The surface covered by this antibody Fv was a largely helical, highly charged face of an HTH marR-type domain-containing protein from Paraburkholderia, with basic side chains projecting from a helix and acidic ones from the loop just before it. Structures and outcomes alike were computed rather than measured, with each effect judged by comparing predicted interfaces.

The target sequence was: MALRRTGDLVIHEIDAGLSDFAVNFLQLSMLVAIASGRAHSPAGIAQKLDVDRAVVTRALDKLEANHFVQRRRSVDDRRNVLVSLTEPGAISFNKLCNVASAILRARLGKVPSGECEHLQCLLALVRGVSNV

The starting design was: VH: EVQLVQSGPELKKPGASVKVSCKASGYTLTGLEINWVRQAPGQGLEWMGWIEVSDSETTYADDFKGRFVFSLDTSVSTAYLQISSLKAEDTAVYYCERRTGTSNWGQGTLVTVSS VL: DIQVTQSPSSLSASVGDRVTITCITSTDEDSDLNWYQQKPGKVPKLLISGNTRLQPGVPSRFSGSGSGTDFTLTISSLQPEDVATYYCLQASRYVYTFGQGTKVEIK

Predicted complex (target, then binder):
């Protein structure tokens, strides 16, 4: 219970802090998965974040429109769509991560500094949009 | 534990309007979508559309474009469905549903439209 | 437009029988098929998401299978508490579409 409530409050604050960049926590979590090499397709992202593929696809539409990502069909299997960051997207992603990290550090002030980045990464990957 | 609580049943005349509320209890609405689903008496489920919590963007199924309007008030964690120019065929139970990795349904709101 | 054809519209089976319900969709691009159960007088309940993922608390006798455009919900051994109407939902990019429903009864 405490973990879920804390997670909801942190997500709310991250969403508020990211609003000026037209990105929400789900979209940032997707960018983390893509940038870390842990997901390369809408289906892979959906599985990693435990959300519907339709939700991921719509979020990718917005991210692509804002030049964060690009999509192309796989040469080996045309049904597979590959997702990667664009160059402008990678630059913007670093800025977004800095904002999110600052918010998390403000909330995690009691956590040793060496562990904050690891915790932020784990929370972004595990806690996504849904509390999976 | 955590649930969506909808407003109570409504009895309306044709031509009136109704606003159904759907309040998230036990958590803040964040980065998620709220689906609206209609079920007319004795009939199946119909997806009406969704509203995204993060930016209030809406999508409506074709049959629900026009008189049906979704909205949010995130300060009170509440989604709304407004139906204008009510018709008898709008008589149904209206559900809100929050989809994440799981599914949470409101208890449904019966809207009855009769002369 | 996305079309979802669910069959049969109703069925009657004995306790212990294997029950199958099918959904055929008109497209499969970037979509999932979900299965819902609605018991009489109750709100719908998600059973299966992502084509095959059993939801927490759902008995293991329920399973989802299929891919592309052909999907099946299976109840391996029908129980009295499984009397309900079952719906598939195709969740595609900008449109969610319910099947017409399958009413399951015990004979």
């Amino acid at each position: 219970m405490a973990l879920r409530r804390t997670g909801d409050l942190v997500i709310h604050e991250i969403d508020a802090g990211l609003s000026d960049f037209a990105v929400n926590f789900l979209q940032l979590s997707m960018l983390v998965a893509i940038a870390s090499g842990r997901a390369h397709s809408p289906a892979g992202i959906a599985q990693k974040l435990d959300v519907d593929r339709a939700v991921v696809t719509r979020a990718l539409d917005k991210l692509e429109a804002n030049h964060f990502v690009q999509r192309r069909r796989s040469v080996d299997d045309r049904r597979n769509v590959l997702v990667s960051l664009t160059e402008p997207g990678a630059i913007s992603f670093n800025k977004l991560c800095n904002v999110a990290s600052a918010i998390l550090r403000a909330r995690l002030g009691k956590v040793p500094s060496g562990e904050c980045e690891h915790l932020q990464c784990l929370l972004a990957l595990v806690r996504g949009v849904s509390n999976v | 534990e955590v649930q969506l609580v909808q407003s109570g049943p409504e009895l309306k005349k044709p031509g009136a309007s109704v606003k159904v509320s759907c309040k998230a209890s036990g958590y803040t609405l964040t980065g998620l979508e709220i689906n609206w689903v209609r079920q007319a008496p004795g009939q199946g489920l119909e997806w009406m559309g969704w509203i995204e919590v993060s930016d209030s963007e809406t999508t409506y199924a074709d049959d629900f474009k026009g008189r049906f309007v979704f909205s949010l008030d995130t300060s009170v964690s509440t989604a709304y469905l407004q139906i204008s120019s009510l018709k008898a065929e709008d008589t149904a139970v209206y559900y809100c549903e929050r989809r994440t990795g799981t599914s949470n349904w409101g208890q449904g709101t019966l809207v009855t439209v009769s002369s | 437009d996305i079309q979802v054809t669910q069959s049969p519209s109703s069925l009657s089976a004995s306790v212990g029988d294997r029950v199958t319900i099918t959904c055929i969709t008109s497209t499969d691009e970037d979509s999932d098929l979900n299965w819902y159960q609605q018991k009489p007088g109750k709100v719908p309940k998600l059973l299966i998401s992502g084509n095959t993922r059993l939801q927490p608390g759902v008995p293991s006798r329920f399973s989802g299978s299929g891919s592309g455009t052909d999907f099946t919900l299976t109840i391996s051994s029908l129980q009295p508490e499984d009397v309900a109407t079952y719906y598939c939902l195709q969740a595609s990019r900008y449109v969610y579409t319910f099947g017409q429903g399958t009413k399951v009864e015990i004979k």

Binder residues carry H: or L: for the heavy or light chain, target residues have no prefix, and numbering is sequential along each chain. At the outset, H:Glu33, H:Trp50, H:Glu52, L:Tyr94 and L:Tyr96 surrounded Arg58, the acids of CDR-H2 met Lys62, and H:Arg99 paired with Asp52. Each mutant was made from, and compared with, the best design so far, called the parent.

When the H:Glu57→Gln, L:Asp30→His mutant was set against the parent, its predicted binding was indistinguishable. The glutamine kept a hydrogen bond to Lys62 in place of the salt bridge, while the histidine gave up the aspartate's packing against Thr57. Neither acid seemed essential, and the parent was retained.

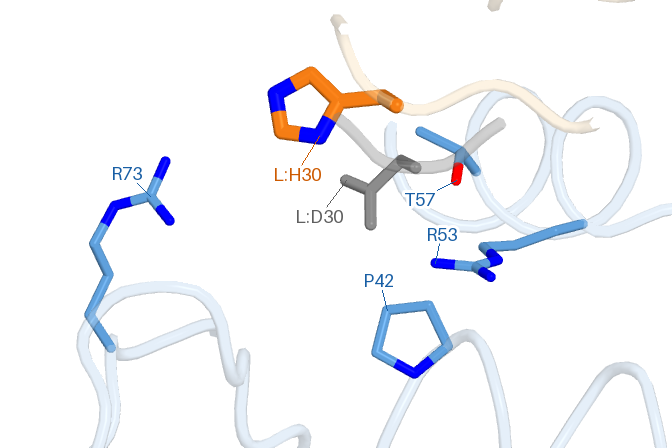
L:Asp30→His is shown near Arg53, Thr57 and Arg73, with the old side chain gray, the new one orange and target residues blue. Throughout, dashed lines are the polar contacts of just the one model drawn; some don't hold up in repeat predictions, and the text doesn't count them.

With H:Arg99→Lys and L:Tyr96→Trp, predicted affinity sank below the parent's. The arginine had formed a salt bridge with Asp52 and the tyrosine a hydrogen bond to Arg58, but the mutant could not be placed reliably. Lysine lacks the forked guanidinium and tryptophan the hydroxyl, so either loss might have mattered.

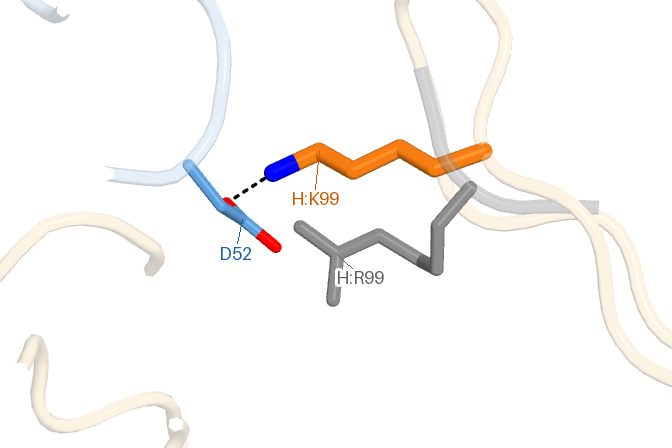
H:Arg99→Lys is shown beside the target's Asp52.

Once H:Tyr27→Ala and H:Glu52→Asp were introduced, the modelled interaction strengthened. Position H:27 only grazed Asp8 before and after, while the shorter acid in CDR-H2 kept its salt bridge to Lys62 and lost the one to Arg58. These contacts did not explain the gain. Both replacements were carried forward.

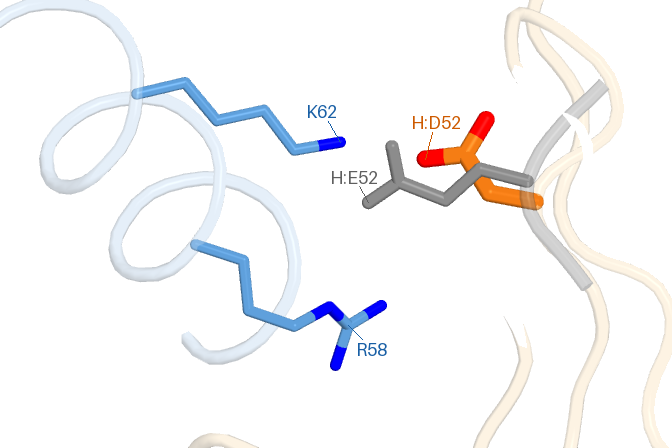
H:Glu52→Asp is shown with Arg58 and Lys62.

The pairing of H:Gly26→Arg with H:Gly101→Leu was predicted to be a neutral change. The arginine brushed Asp8, where glycine had made no lasting contact. In CDR-H3, the leucine turned a glancing approach to Asp50 into packing against Asp50, Arg127, Asn131 and Val132, and H:Thr100 also reached the target's C-terminus, though L:Arg93 stopped packing against Asp61. The wider footprint brought no evident benefit, and neither replacement was kept.

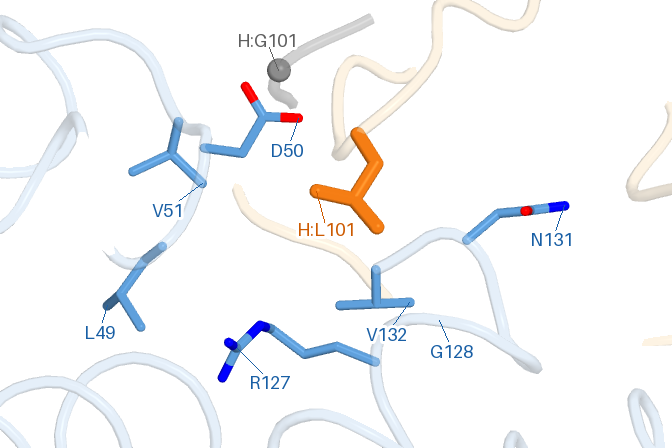
H:Gly101→Leu is shown with Asp50, Arg127, Asn131 and Val132.

Upon H:Thr30→Ser and L:Ala91→Leu, the complex was predicted to form more readily. Position H:30 merely traded a faint contact with His12 for one with Asp8. In CDR-L3, where alanine had scarcely reached Ala54, leucine packed against Asp52. Better filling of that space may have outweighed the loss of L:Asp32's hydrogen bond to the Arg53 backbone and L:Arg93's packing against Asp61, although the serine's share could not be separated. This mutant became the parent.

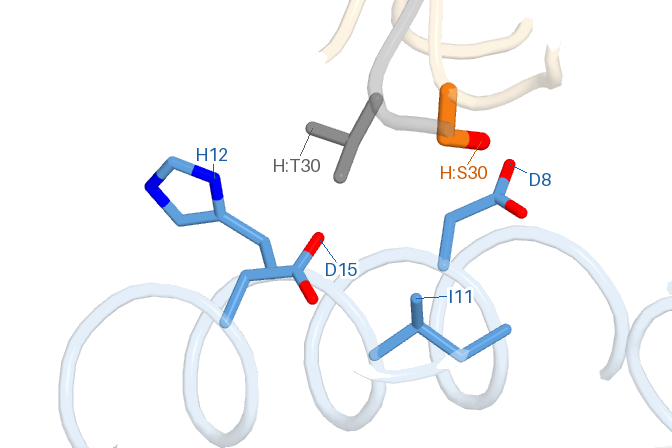
H:Thr30→Ser is shown with Asp8, Ile11, His12 and Asp15.

The H:Arg99→Ser, L:Tyr94→His mutant, compared with the parent, was inferior in predicted binding. Serine hardly reached Asp52, so the salt bridge disappeared. Histidine kept only a trace of contact with Asp61, whereas tyrosine had hydrogen-bonded to it and lain against Arg58. Heavy-chain contacts with Val51 and Asn24 also went, so the damage may have had several sources.

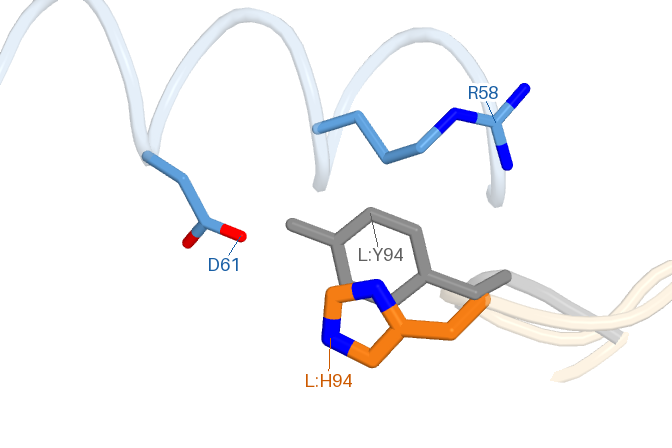
L:Tyr94→His is shown with Arg58 and Asp61.

For H:Ser54→Phe with L:Asp32→Ser, the expected affinity fell below the parent's. Phenylalanine exchanged a hydrogen bond to Asn24 for packing across Asp15, Ala22, Val23 and Asn24. The light-chain serine lost both packing and a salt bridge with Arg53, which paired with L:Asp30 instead. Apparently the new contacts did not compensate for the old ones.

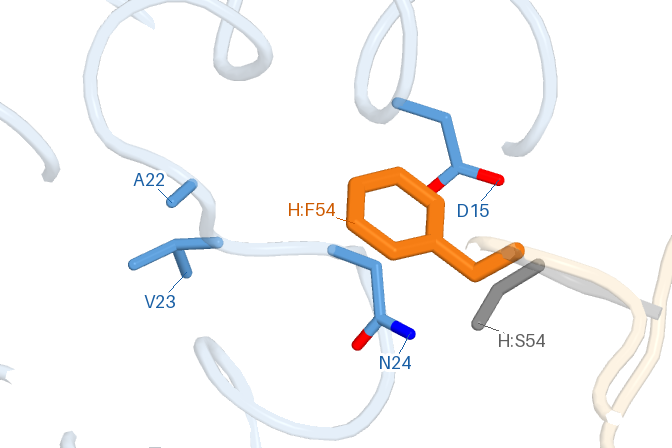
H:Ser54→Phe is shown with Asp15, Ala22, Val23 and Asn24.

After H:Gly26→Val was introduced alone, the computed interaction persisted at about the same strength. Glycine had skimmed Arg5, whereas valine rested on Asp8. Elsewhere, H:Arg99 gained packing against Asp52 while H:Leu32 came away from Leu26 and Val55. Gains and losses perhaps cancelled, and the glycine stayed.

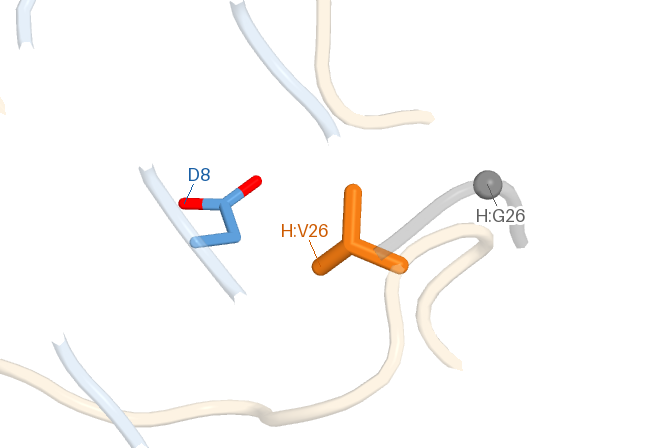
H:Gly26→Val is shown near Asp8, with the old binder laid onto the new pose.

Combining H:Trp50→Glu with H:Glu57→Tyr gave what was predicted to be a far worse binder. The tryptophan had packed against Arg58 and the glutamate had paired with Lys62, but no dependable binding mode emerged for the mutant. Since H:57 had earlier tolerated losing its charge, removal of the indole was the likelier cause, although the bulky tyrosine could also have contributed.

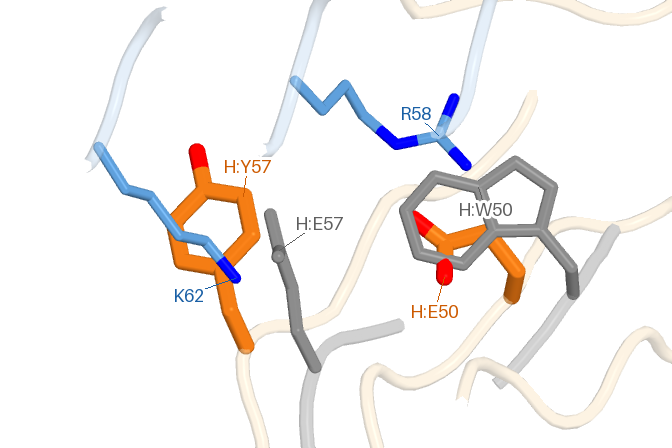
H:Trp50→Glu and H:Glu57→Tyr are shown with Arg58 and Lys62.

Upon H:Arg99→Phe, the modelled complex formed far less readily. The parent's salt bridge to Asp52 was no longer possible, and the mutant's position on the target was uncertain. This single replacement isolated the importance of H:Arg99. Together with the lysine and serine mutants, it suggested that the site needed arginine's reach and hydrogen-bonding geometry as well as its charge.

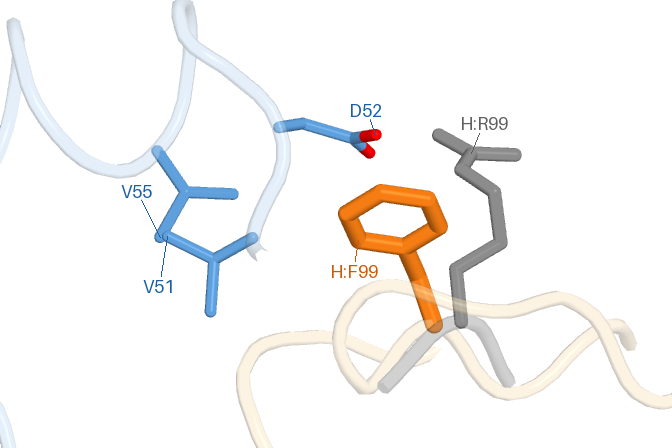
H:Arg99→Phe is shown with Val51, Asp52 and Val55, with the mutant laid onto the parent's pose.

The L:Asp30→Leu mutant was weighed against the parent, and its predicted binding was superior. The aspartate had only brushed Arg53, whereas leucine packed against Arg53 and Ala54 and hydrogen-bonded to Arg53 through its own backbone. L:Asp32 exchanged its salt bridge with Arg53 for a bond to that residue's backbone, and L:Tyr94 lost its bond to Asp61. A nonpolar side chain plausibly seated CDR-L1 against the helix in a way that neither aspartate nor histidine had. The leucine was carried forward.

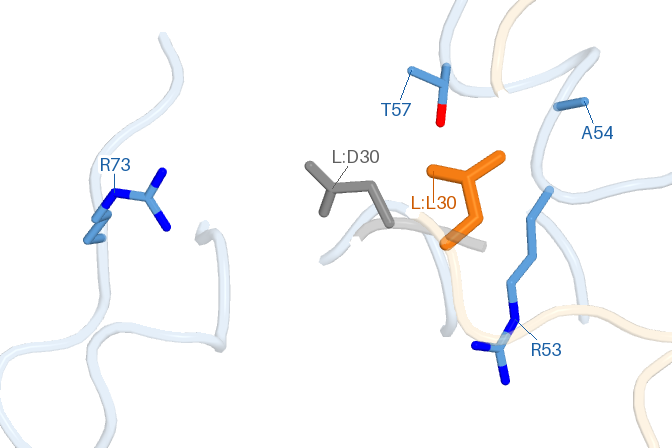
L:Asp30→Leu is shown with Arg53, Ala54, Thr57 and Arg73.

With H:Asp52→Thr and L:Ser92→Asn, computed affinity dropped far below the parent's. H:Asp52 had by then been only in marginal contact with Lys62, and threonine found no stable partner, while L:92 grazed Ala54 in both forms. The backbone bond from L:Leu30 to Arg53 was lost. Less negative charge near Lys62 might have mattered, but these modest changes did not account for so large a fall.

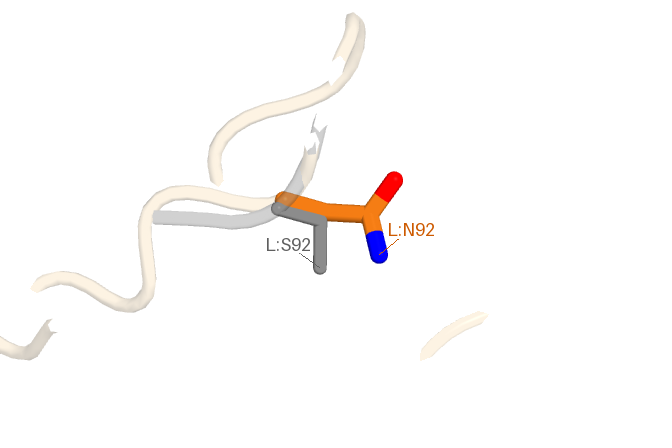
L:Ser92→Asn is shown with no target residue close enough to be drawn.

Once H:Glu33→Lys and H:Gly101→Gln were in place, the predicted interaction weakened sharply. The glutamate had formed a salt bridge with Arg58, despite lying near the like-charged Asp52, and the glycine had bonded backbone to backbone with Asp50. The mutant had no trustworthy pose. Charge reversal beside Arg58 seemed the more probable cause, given that H:101 had accepted leucine in an earlier parent, but neither replacement was tested alone.

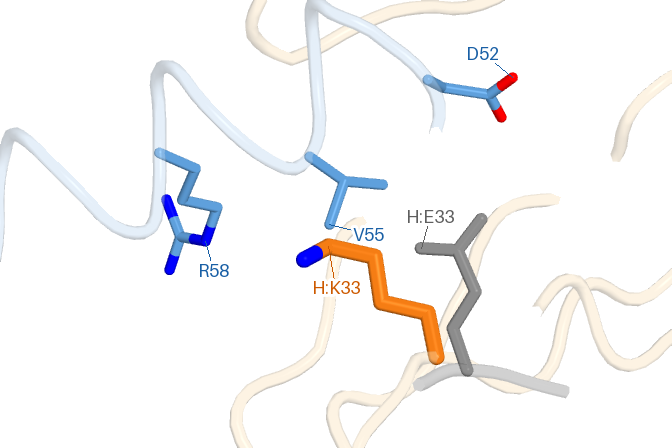
H:Glu33→Lys is shown with Asp52, Val55 and Arg58.

Together, H:Ala27→Ile and H:Ser30→Thr amounted to a neutral change in predicted binding. Isoleucine packed against Arg4, where alanine had lightly touched Arg5 and Asp8. Threonine gave up serine's hydrogen bond to Asp8 for slight contacts with Asp8 and Ser130. This edge of CDR-H1 appeared able to trade contacts cheaply, and the parent stood.

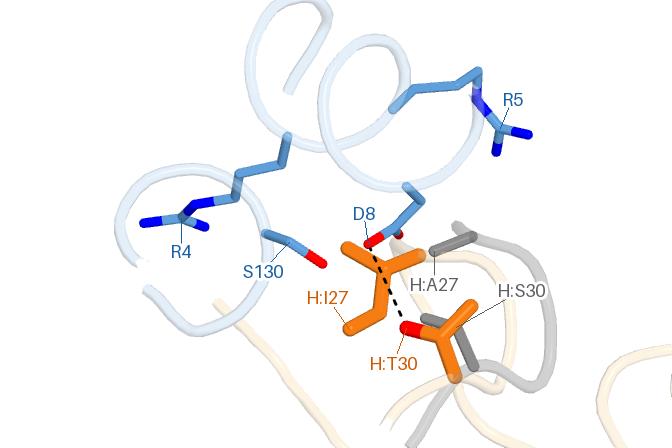
H:Ala27→Ile and H:Ser30→Thr are shown with Arg4, Arg5, Asp8 and Ser130.

Following L:Asp32→Trp and L:Leu91→Asn, the complex was expected to form much less readily. The aspartate had lain against Arg53 and bonded to its backbone, and the leucine had packed against Asp52. The mutant could not be positioned with confidence, so crowding by the indole and loss of nonpolar packing both remained conjectures.

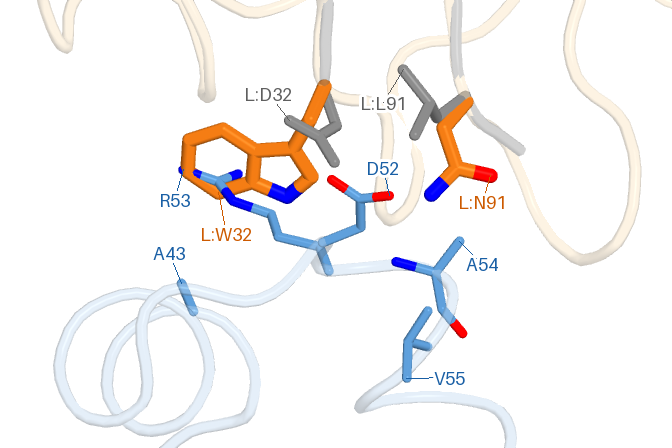
L:Asp32→Trp and L:Leu91→Asn are shown with Asp52, Arg53 and Ala54, with the mutant laid onto the parent's pose.

Set beside the parent, the H:Asp55→Thr, L:Tyr96→Phe mutant showed inferior modelled binding. Threonine lost the salt bridge to Lys62. Phenylalanine still packed against Ala54 but had no hydroxyl to offer Arg58, and heavy-chain contacts with Leu26 and Asn24 also lapsed. Each replacement removed a polar partner from a basic target residue, so both may have contributed.

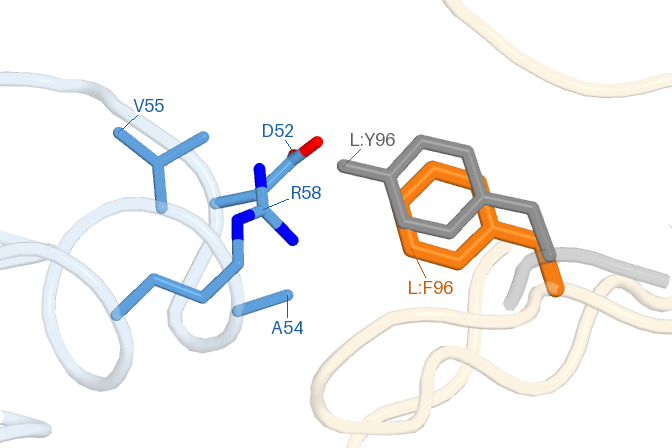
L:Tyr96→Phe is shown with Asp52, Ala54, Val55 and Arg58.

For the H:Thr100→Tyr, L:Leu91→Ile mutant, predicted affinity sank below the parent's. Threonine had hardly met Asp50, while tyrosine packed against Leu26, Val51 and Val132. Isoleucine, however, only skimmed Asp52, where leucine had packed, and both L:Tyr96's packing against Ala54 and L:Leu30's backbone bond to Arg53 were lost. Either the β-branched isoleucine or the added bulk in CDR-H3 may have unsettled the light chain's fit.

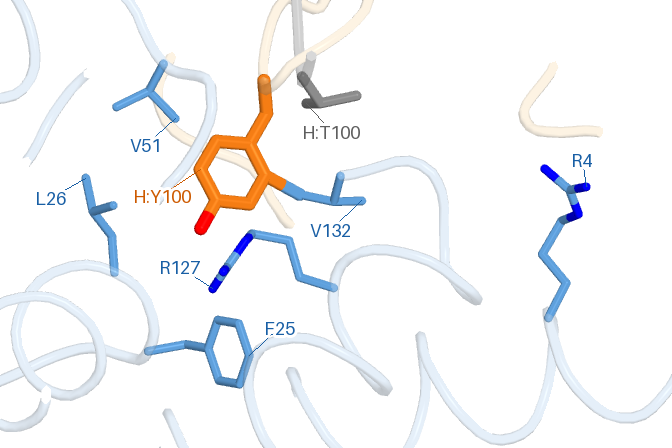
H:Thr100→Tyr is shown with Leu26, Val51, Arg127 and Val132.

The best design overall was therefore the parent established by L:Asp30→Leu, which also carried H:Tyr27→Ala, H:Thr30→Ser, H:Glu52→Asp and L:Ala91→Leu. Its predicted binding was far better than the starting design's, and its interface was modelled with moderate confidence.

Its sequence was: VH: EVQLVQSGPELKKPGASVKVSCKASGATLSGLEINWVRQAPGQGLEWMGWIDVSDSETTYADDFKGRFVFSLDTSVSTAYLQISSLKAEDTAVYYCERRTGTSNWGQGTLVTVSS VL: DIQVTQSPSSLSASVGDRVTITCITSTDELSDLNWYQQKPGKVPKLLISGNTRLQPGVPSRFSGSGSGTDFTLTISSLQPEDVATYYCLQLSRYVYTFGQGTKVEIK

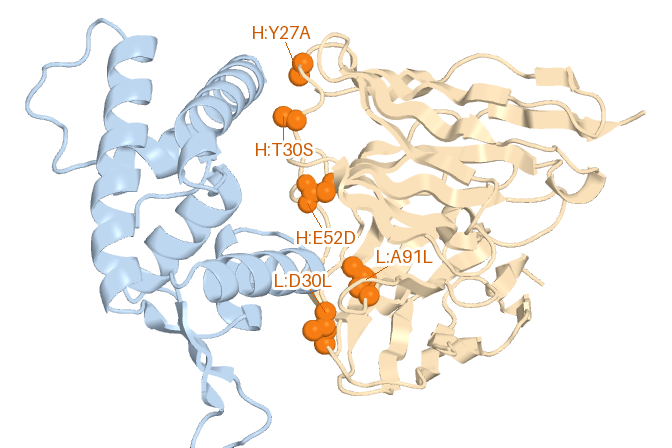
The whole final complex is shown with the target pale blue, the binder pale orange and the side chains that differ from the start as orange spheres.

Overall, the predictions favored a binder that matched the charges from Asp50 to Lys62 with appropriately shaped partners. The clearest case was arginine at H:99 facing Asp52, with L:Arg53 pairing with Asp50 nearby. Arg58 was best served by an acid at H:33, aromatic rings at H:50 and L:94, and a tyrosine hydroxyl at L:96. Near Lys62, the favored designs had aspartates at H:52 and H:55, while H:57 tolerated an amide. Leucines at L:30 and L:91 supplied packing from Asp52 to Ala54, beside an aspartate at L:32 that held Arg53. Of these preferences, only those at H:99 and L:30 rested on single replacements.

The predictions argued against replacing H:Arg99, even with lysine, against putting a positive side chain at H:33, and against stripping rings or hydrogen-bonding groups from around Arg58. Mutants that added bulk toward the target's termini showed no predicted gain, so the favored course was to preserve the central polar network and add close nonpolar packing beside it.